# Minibinder variants against an Aeromicrobium barstar domain protein

The target was a barstar (barnase inhibitor) domain-containing protein from Aeromicrobium.

Target sequence: MTATFASVLAGLVSPGVYTWRGSRDRDLATEATAAGWRALTLDTRGAVSFEDFYDEVAASWALPDWFGRNLDALFDVLAELTEQRTLIVWDGLRELADVDPVQTSAVVEVLRDATGQASTLVVVVRDELDVSEFDGLL

Starting binder: SSKKEKELETDLFKNFPPDIAKQFLDYIDKMTGLEILQELLKKQGSMKKEDFEMKEKLYEEYMNQ

Backbone model:
């Protein structure tokens, strides 16, 4: 059974990492903001190295210069987001995985761990080819 | 959809190029959907399950254009 995005915004869906099965043209971040959520985006569709991932995170989430560019630092950032309902929309997981599958898998595990410890964090991955790994949203 | 496109042709946007008119219709649909979402969230605690699900479905229809 696929949950709706409205049910996420209403707080009826468990925190976690989900795959988006609807239109990629839908502006999920704007909807989340209208619902009072913090909306963060991450776009790795243009990644040519794994370091591009950390560039995109730091830029898109306006992280300070002291952000350590590693998975422990990423987890610490995610743990700090728990004070507010937060939606992360990630475009380009497959493109990043094509560049560095091991590090991309490690990022996914950090996201799973962070959402498993936070009642207020939801990650939505938009990747049309990898729907079996995550529960789906419409 | 076709009903909204017909309304666009006959009334509000008949003087616009069709691609521009469609962009305005899509924007209006999304604004309508966001109003439904905000009402749904505001009344969530006092709304019957069936009414919530109906509003939820309507919201999703507007946003999945």
């Amino acid at each position: 059974m696929t949950a709706t995005f409205a049910s996420v915004l209403a707080g009826l869906v468990s925190p976690g990492v989900y795959t988006w099965r609807g239109s990629r043209d839908r502006d999920l971040a704007t909807e989340a903001t209208a619902a009072g959520w913090r909306a963060l985006t991450l776009d790795t569709r243009g990644a040519v190295s794994f370091e591009d991932f950390y560039d995109e995170v730091a830029a898109s989430w306006a992280l300070p210069d002291w952000f350590g560019r590693n998975l422990d630092a990423l987890f610490d950032v995610l743990a700090e987001l728990t004070e507010q309902r937060t939606l992360i929309v990630w475009d380009g997981l497959r493109e990043l995985a094509d560049v560095d599958p091991v590090q991309t898998s490690a990022v996914v595990e950090v996201l799973r761990d962070a959402t498993g410890q936070a009642s207020t964090l939801v990650v939505v991955v938009r990747d049309e080819l990898d729907v079996s790994e995550f529960d789906g949203l419409l | 959809s076709s009903k909204k496109e017909k309304e666009l042709e006959t009334d509000l946007f008949k003087n616009f190029p069709p691609d521009i008119a469609k962009q305005f219709l899509d924007y209006i649909d999304k604004m309508t959907g966001l109003e439904i979402l905000q009402e749904l969230l505001k009344k969530q605690g006092s709304m019957k399950k069936e009414d919530f699900e109906m509003k939820e479905k309507l919201y999703e229809e507007y946003m999945n254009q």

All structures and binding effects here are model predictions, and experiments might show otherwise.

## 1. E60D

With E60D, the binder was predicted to bind the target far better. In binder helix 5, E60 had packed against target T4, hydrogen-bonded to the backbone of F5 and A6, and formed a salt bridge with R26. D60 gave up the F5 bond but kept the rest, adding a hydrogen bond to T4 and packing against A6.

Elsewhere, binder L34 gained target T30 and A34, binder L37 gained E31, and binder E56 lost T4. The shorter acid may have let both contacting helices sit closer to the target. This candidate became the template, the basis for further swaps.

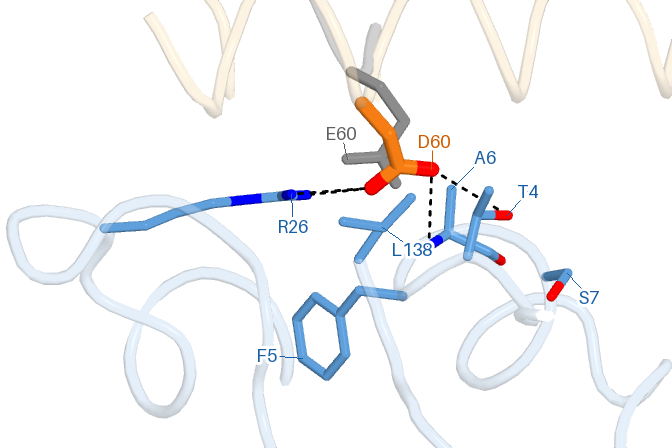
E60D near target T4, F5, A6 and R26, with the old side chain gray, the new one orange and target residues blue. These views use one predicted model apiece and draw its polar contacts as dashes; the text counts only contacts that most of the models share.

## 2. Q44V

The model suggested that Q44V left affinity far lower than before. Q44, in binder helix 4, had hydrogen-bonded to the backbone of target A10, which a valine side chain cannot do. The candidate could not be placed reliably, so that explanation remained an inference.

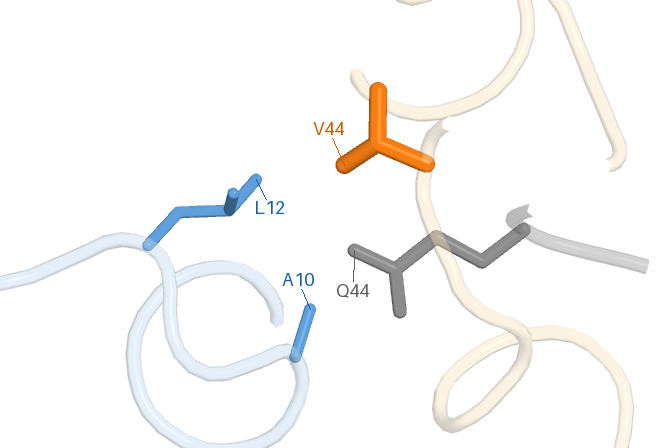
Q44V overlaid on the earlier pose, beside target A10 and L12.

## 3. E56L

E56L brought a predicted gain in complex formation. In the template, E56 of helix 5 lay against target A6 and S7 and hydrogen-bonded to the S7 backbone, whereas L56 touched only A6. Binder Y59 gained packing with target E31, while binder L37 and N64 lost theirs with L9 and S23, respectively. A medium-sized nonpolar side chain may have suited the A6 methyl group better than an acid did. The swap was carried forward.

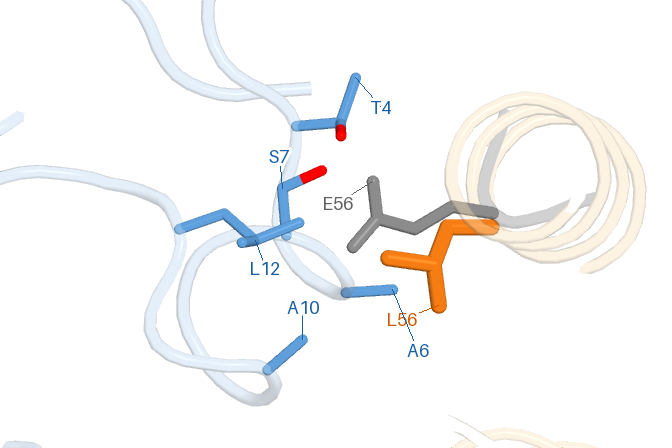
E56L with target T4, A6, S7, A10 and L12.

## 4. E7F

Computed binding by the E7F candidate surpassed that of the template. This position in binder helix 1 made no steady target contact with either side chain, and binder Y59 lost its packing against target E31. The contacts did not explain the gain. F7 joined D60 and L56 in the template.

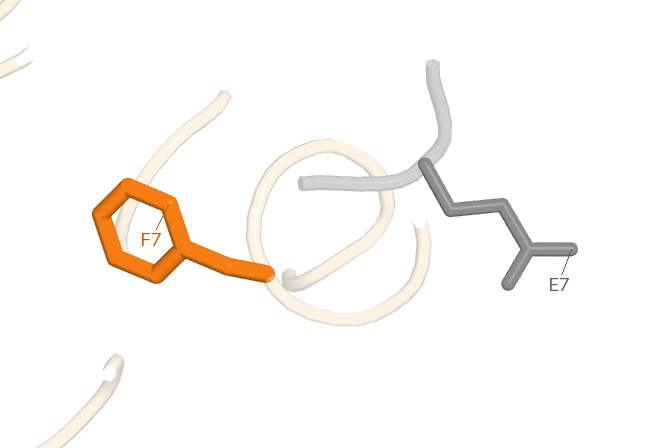
E7F with the old binder overlaid on the new pose and no target residue close enough to draw.

## 5. D60Q

With D60Q, the binder was expected to bind far worse. Q60 still packed against target T4 and A6 and bonded to the A6 backbone, and it reached the L138 backbone too. However, the T4 hydrogen bond disappeared, and the R26 salt bridge became a hydrogen bond. Losing the negative charge beside that arginine probably outweighed the added contact.

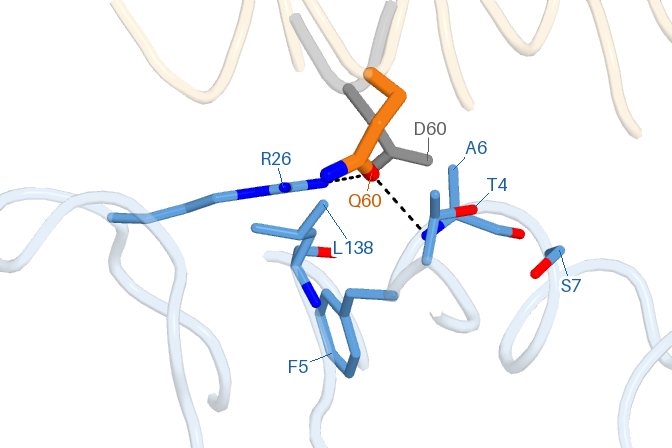
D60Q among target T4, A6, R26 and L138.

## 6. L37K

The model put affinity far lower after L37K. L37, in binder helix 4, had rested against target E31. Although lysine could in principle pair with that glutamate, no dependable complex emerged. A charge may have been poorly tolerated so near the nonpolar target residues A6, L9 and A35.

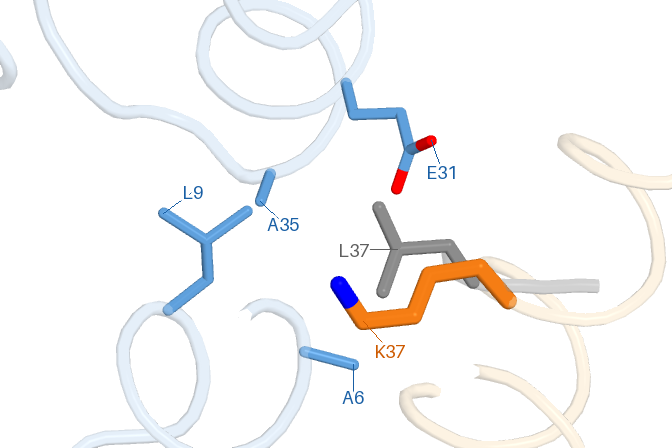
L37K with target A6, L9, E31 and A35.

## 7. L37Y

L37Y caused a large predicted loss in complex formation. In place of leucine's contact with target E31, Y37 packed against A6, L9 and A35 and hydrogen-bonded to the backbone of A6 and A10. Meanwhile, binder L41 and Q44 both lost their hold on target A10. The bulky ring seemed to make its contacts at its neighbours' expense, and the template kept L37.

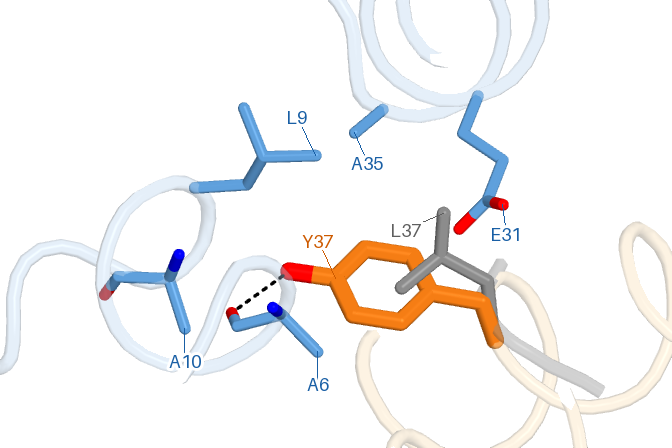
L37Y with target A6, L9, A10, E31 and A35.

## 8. D60V

Modelled binding by the D60V candidate trailed far behind the template's. Its position on the target was uncertain, but a valine side chain could supply neither aspartate's hydrogen bonds to target T4 and A6 nor its salt bridge to R26.

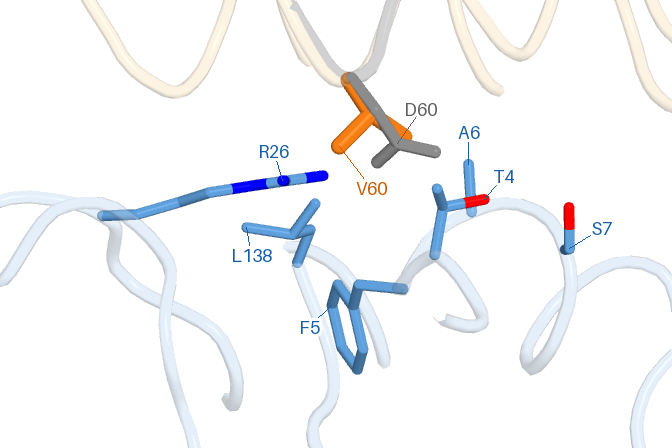
D60V overlaid on the earlier pose, near target T4, A6 and R26.

## 9. M63W

With M63W, the binder was predicted to bind worse. Near the end of binder helix 5, methionine and tryptophan both lay against target R26, so the contacts offered no clear cause. The large, rigid ring may have been harder to accommodate.

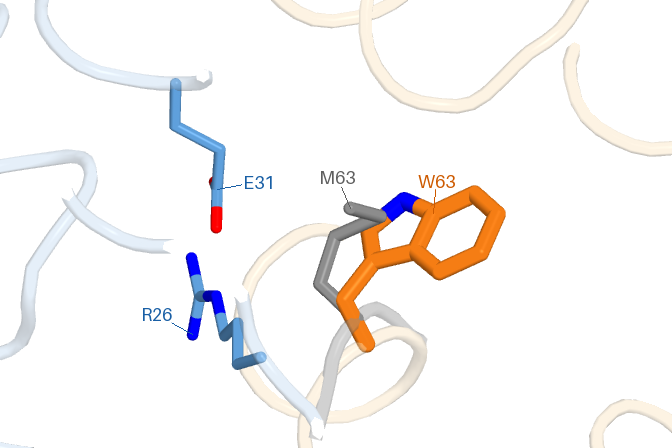
M63W beside target R26 and E31.

## 10. M63R

The model suggested that M63R left affinity about where it was. R63 preserved the packing against target R26 and also touched E31, without forming a salt bridge. Its flexible chain apparently stood in for methionine, which stayed in the template.

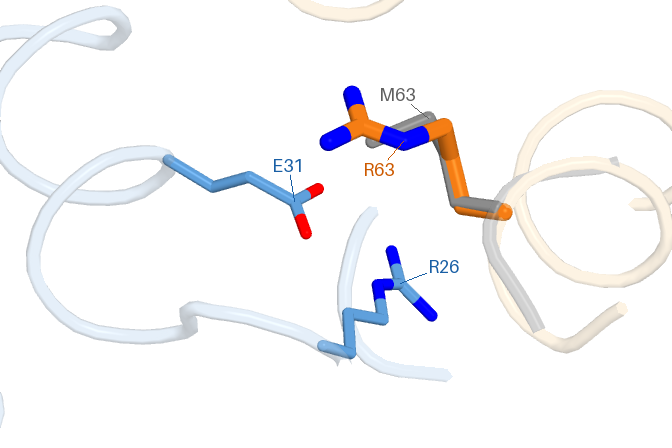
M63R beside target R26 and E31.

## 11. L56F

For L56F, the computed consequence was a large loss in complex formation. Leucine had sat against target A6, while the phenylalanine candidate yielded no trustworthy arrangement. The ring may have been too big for that space.

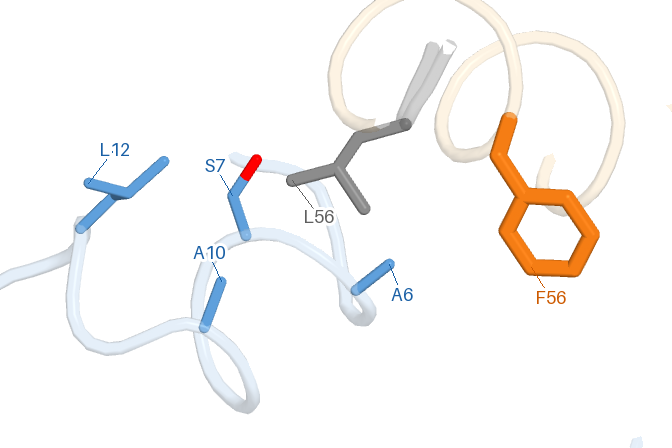
L56F overlaid on the earlier pose, near target A6, S7, A10 and L12.

## 12. D60I

Predicted binding by the D60I candidate fell far short of the template's. As with valine, the model settled on no reliable complex. A branched hydrocarbon was presumably a poor replacement for an acid bonded to target T4, A6 and R26.

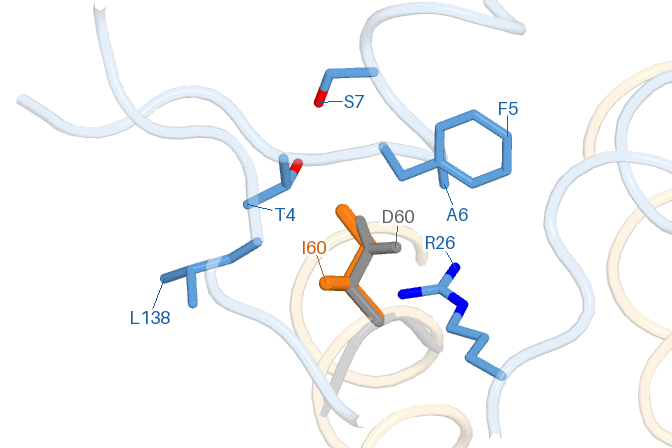
D60I overlaid on the earlier pose, near target T4, A6 and R26.

## 13. M63L

With M63L, the binder was expected to bind about equally well. L63 retained the contact with target R26 and added packing against E31. Like arginine, leucine suggested that this position accepted varied side chains less bulky than tryptophan. The template was unchanged.

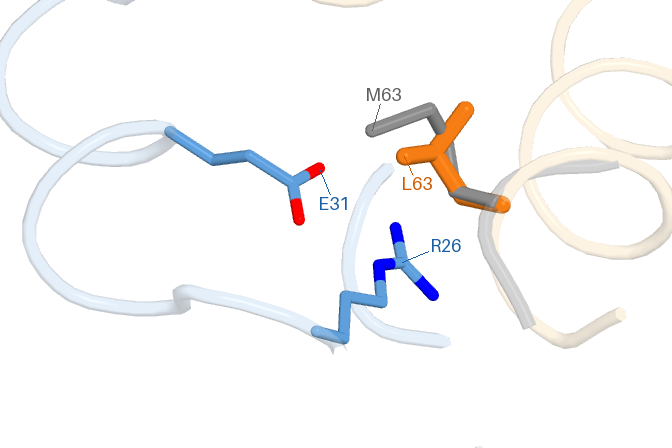
M63L beside target R26 and E31.

## 14. D60E

The model indicated lower affinity after D60E, which restored the starting residue. E60 kept the salt bridge to target R26 and the A6 backbone bond, and it reached F5 and L138. It lost the T4 hydrogen bond and the A6 packing, and binder N64 lost contact with target G22. Retaining the charge probably made this swap less costly than D60Q, but the extra methylene appeared to fit less well.

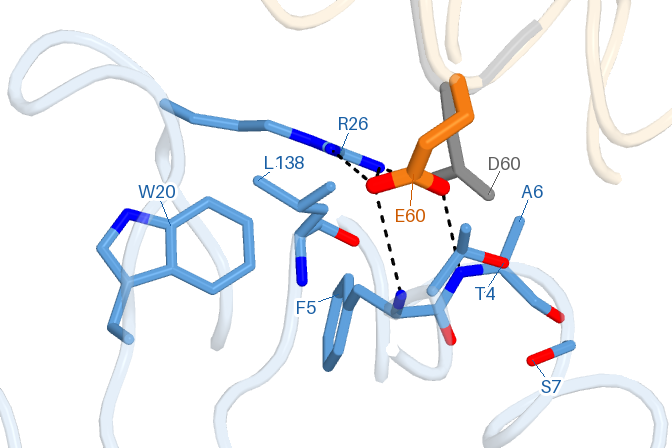
D60E among target T4, F5, A6, R26 and L138.

## 15. L56P

L56P led to a large predicted loss in complex formation. No credible placement showed what became of leucine's contact with target A6. Proline lacks the backbone NH needed for helical hydrogen bonding, so it may have distorted binder helix 5, which also carried Y59 and D60.

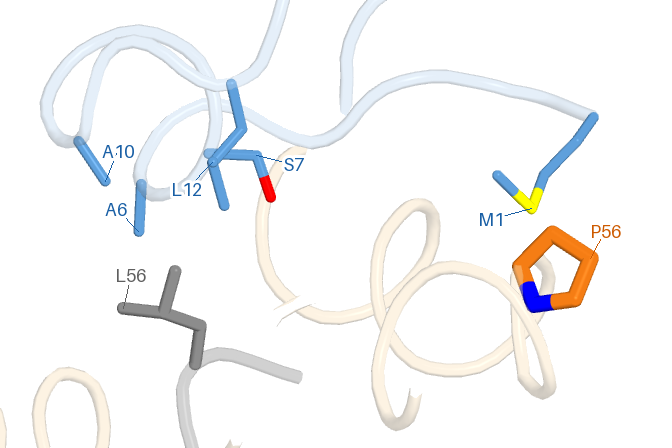
L56P overlaid on the earlier pose, near target A6, S7, A10 and L12.

## 16. D60F

Computed binding by the D60F candidate lagged far behind the template's. The binder adopted a different pose, with F60 against target A6, L9 and E31 and none of aspartate's polar bonds. The ring apparently could not be satisfied at the polar site between target T4 and R26.

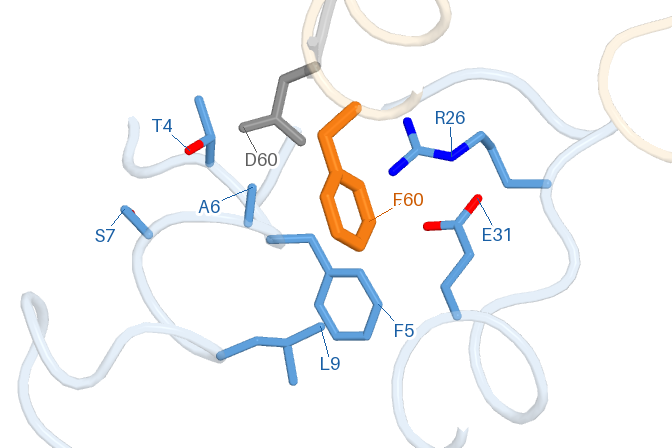
D60F with target T4, A6, L9, R26 and E31.

## The final design and what the predictions favored

The best design was candidate 4, which carried E7F, E56L and E60D. It had a confidently modelled interface and was predicted to bind far better than the start.

Final binder: SSKKEKFLETDLFKNFPPDIAKQFLDYIDKMTGLEILQELLKKQGSMKKEDFEMKLKLYDEYMNQ

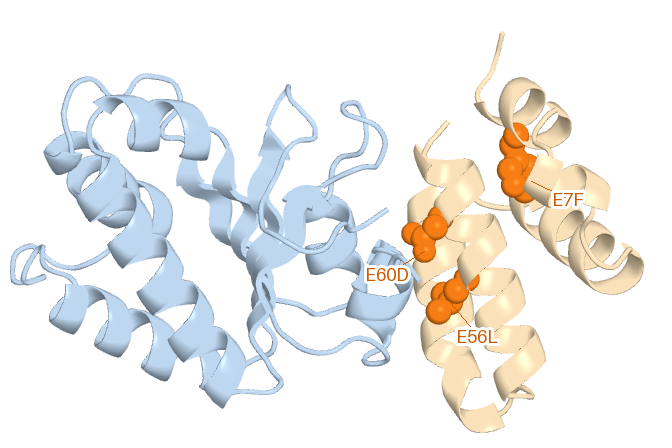
The whole final complex, with the target pale blue, the binder pale orange and side chains that differ from the start as orange spheres.

Binder helices 4 and 5 carried the interface. On helix 5, the predictions favored a short acid at position 60, where aspartate linked target T4, the A6 backbone and R26. A longer acid reduced predicted binding, and every uncharged replacement tried reduced it greatly. Position 56 did best with leucine against target A6, less well with glutamate, and very poorly with phenylalanine or proline. Position 63 accepted methionine, leucine or arginine against target R26, but tryptophan was disfavored.

On helix 4, the predictions favored leucine over lysine or tyrosine at position 37, and a hydrogen-bonding glutamine over valine at position 44, facing the target A10 backbone. Binder L34, L41 and F52 supplied further nonpolar packing, and Q38, Y59 and N64 supplied hydrogen bonds, though none of these was varied. Away from the interface, binder F7 was favored for no evident reason. Overall, the model preferred a closely fitted acid beside target R26 and moderately sized nonpolar side chains against the target's helices, and it disfavored aromatic swaps at binder positions 37, 56, 60 and 63.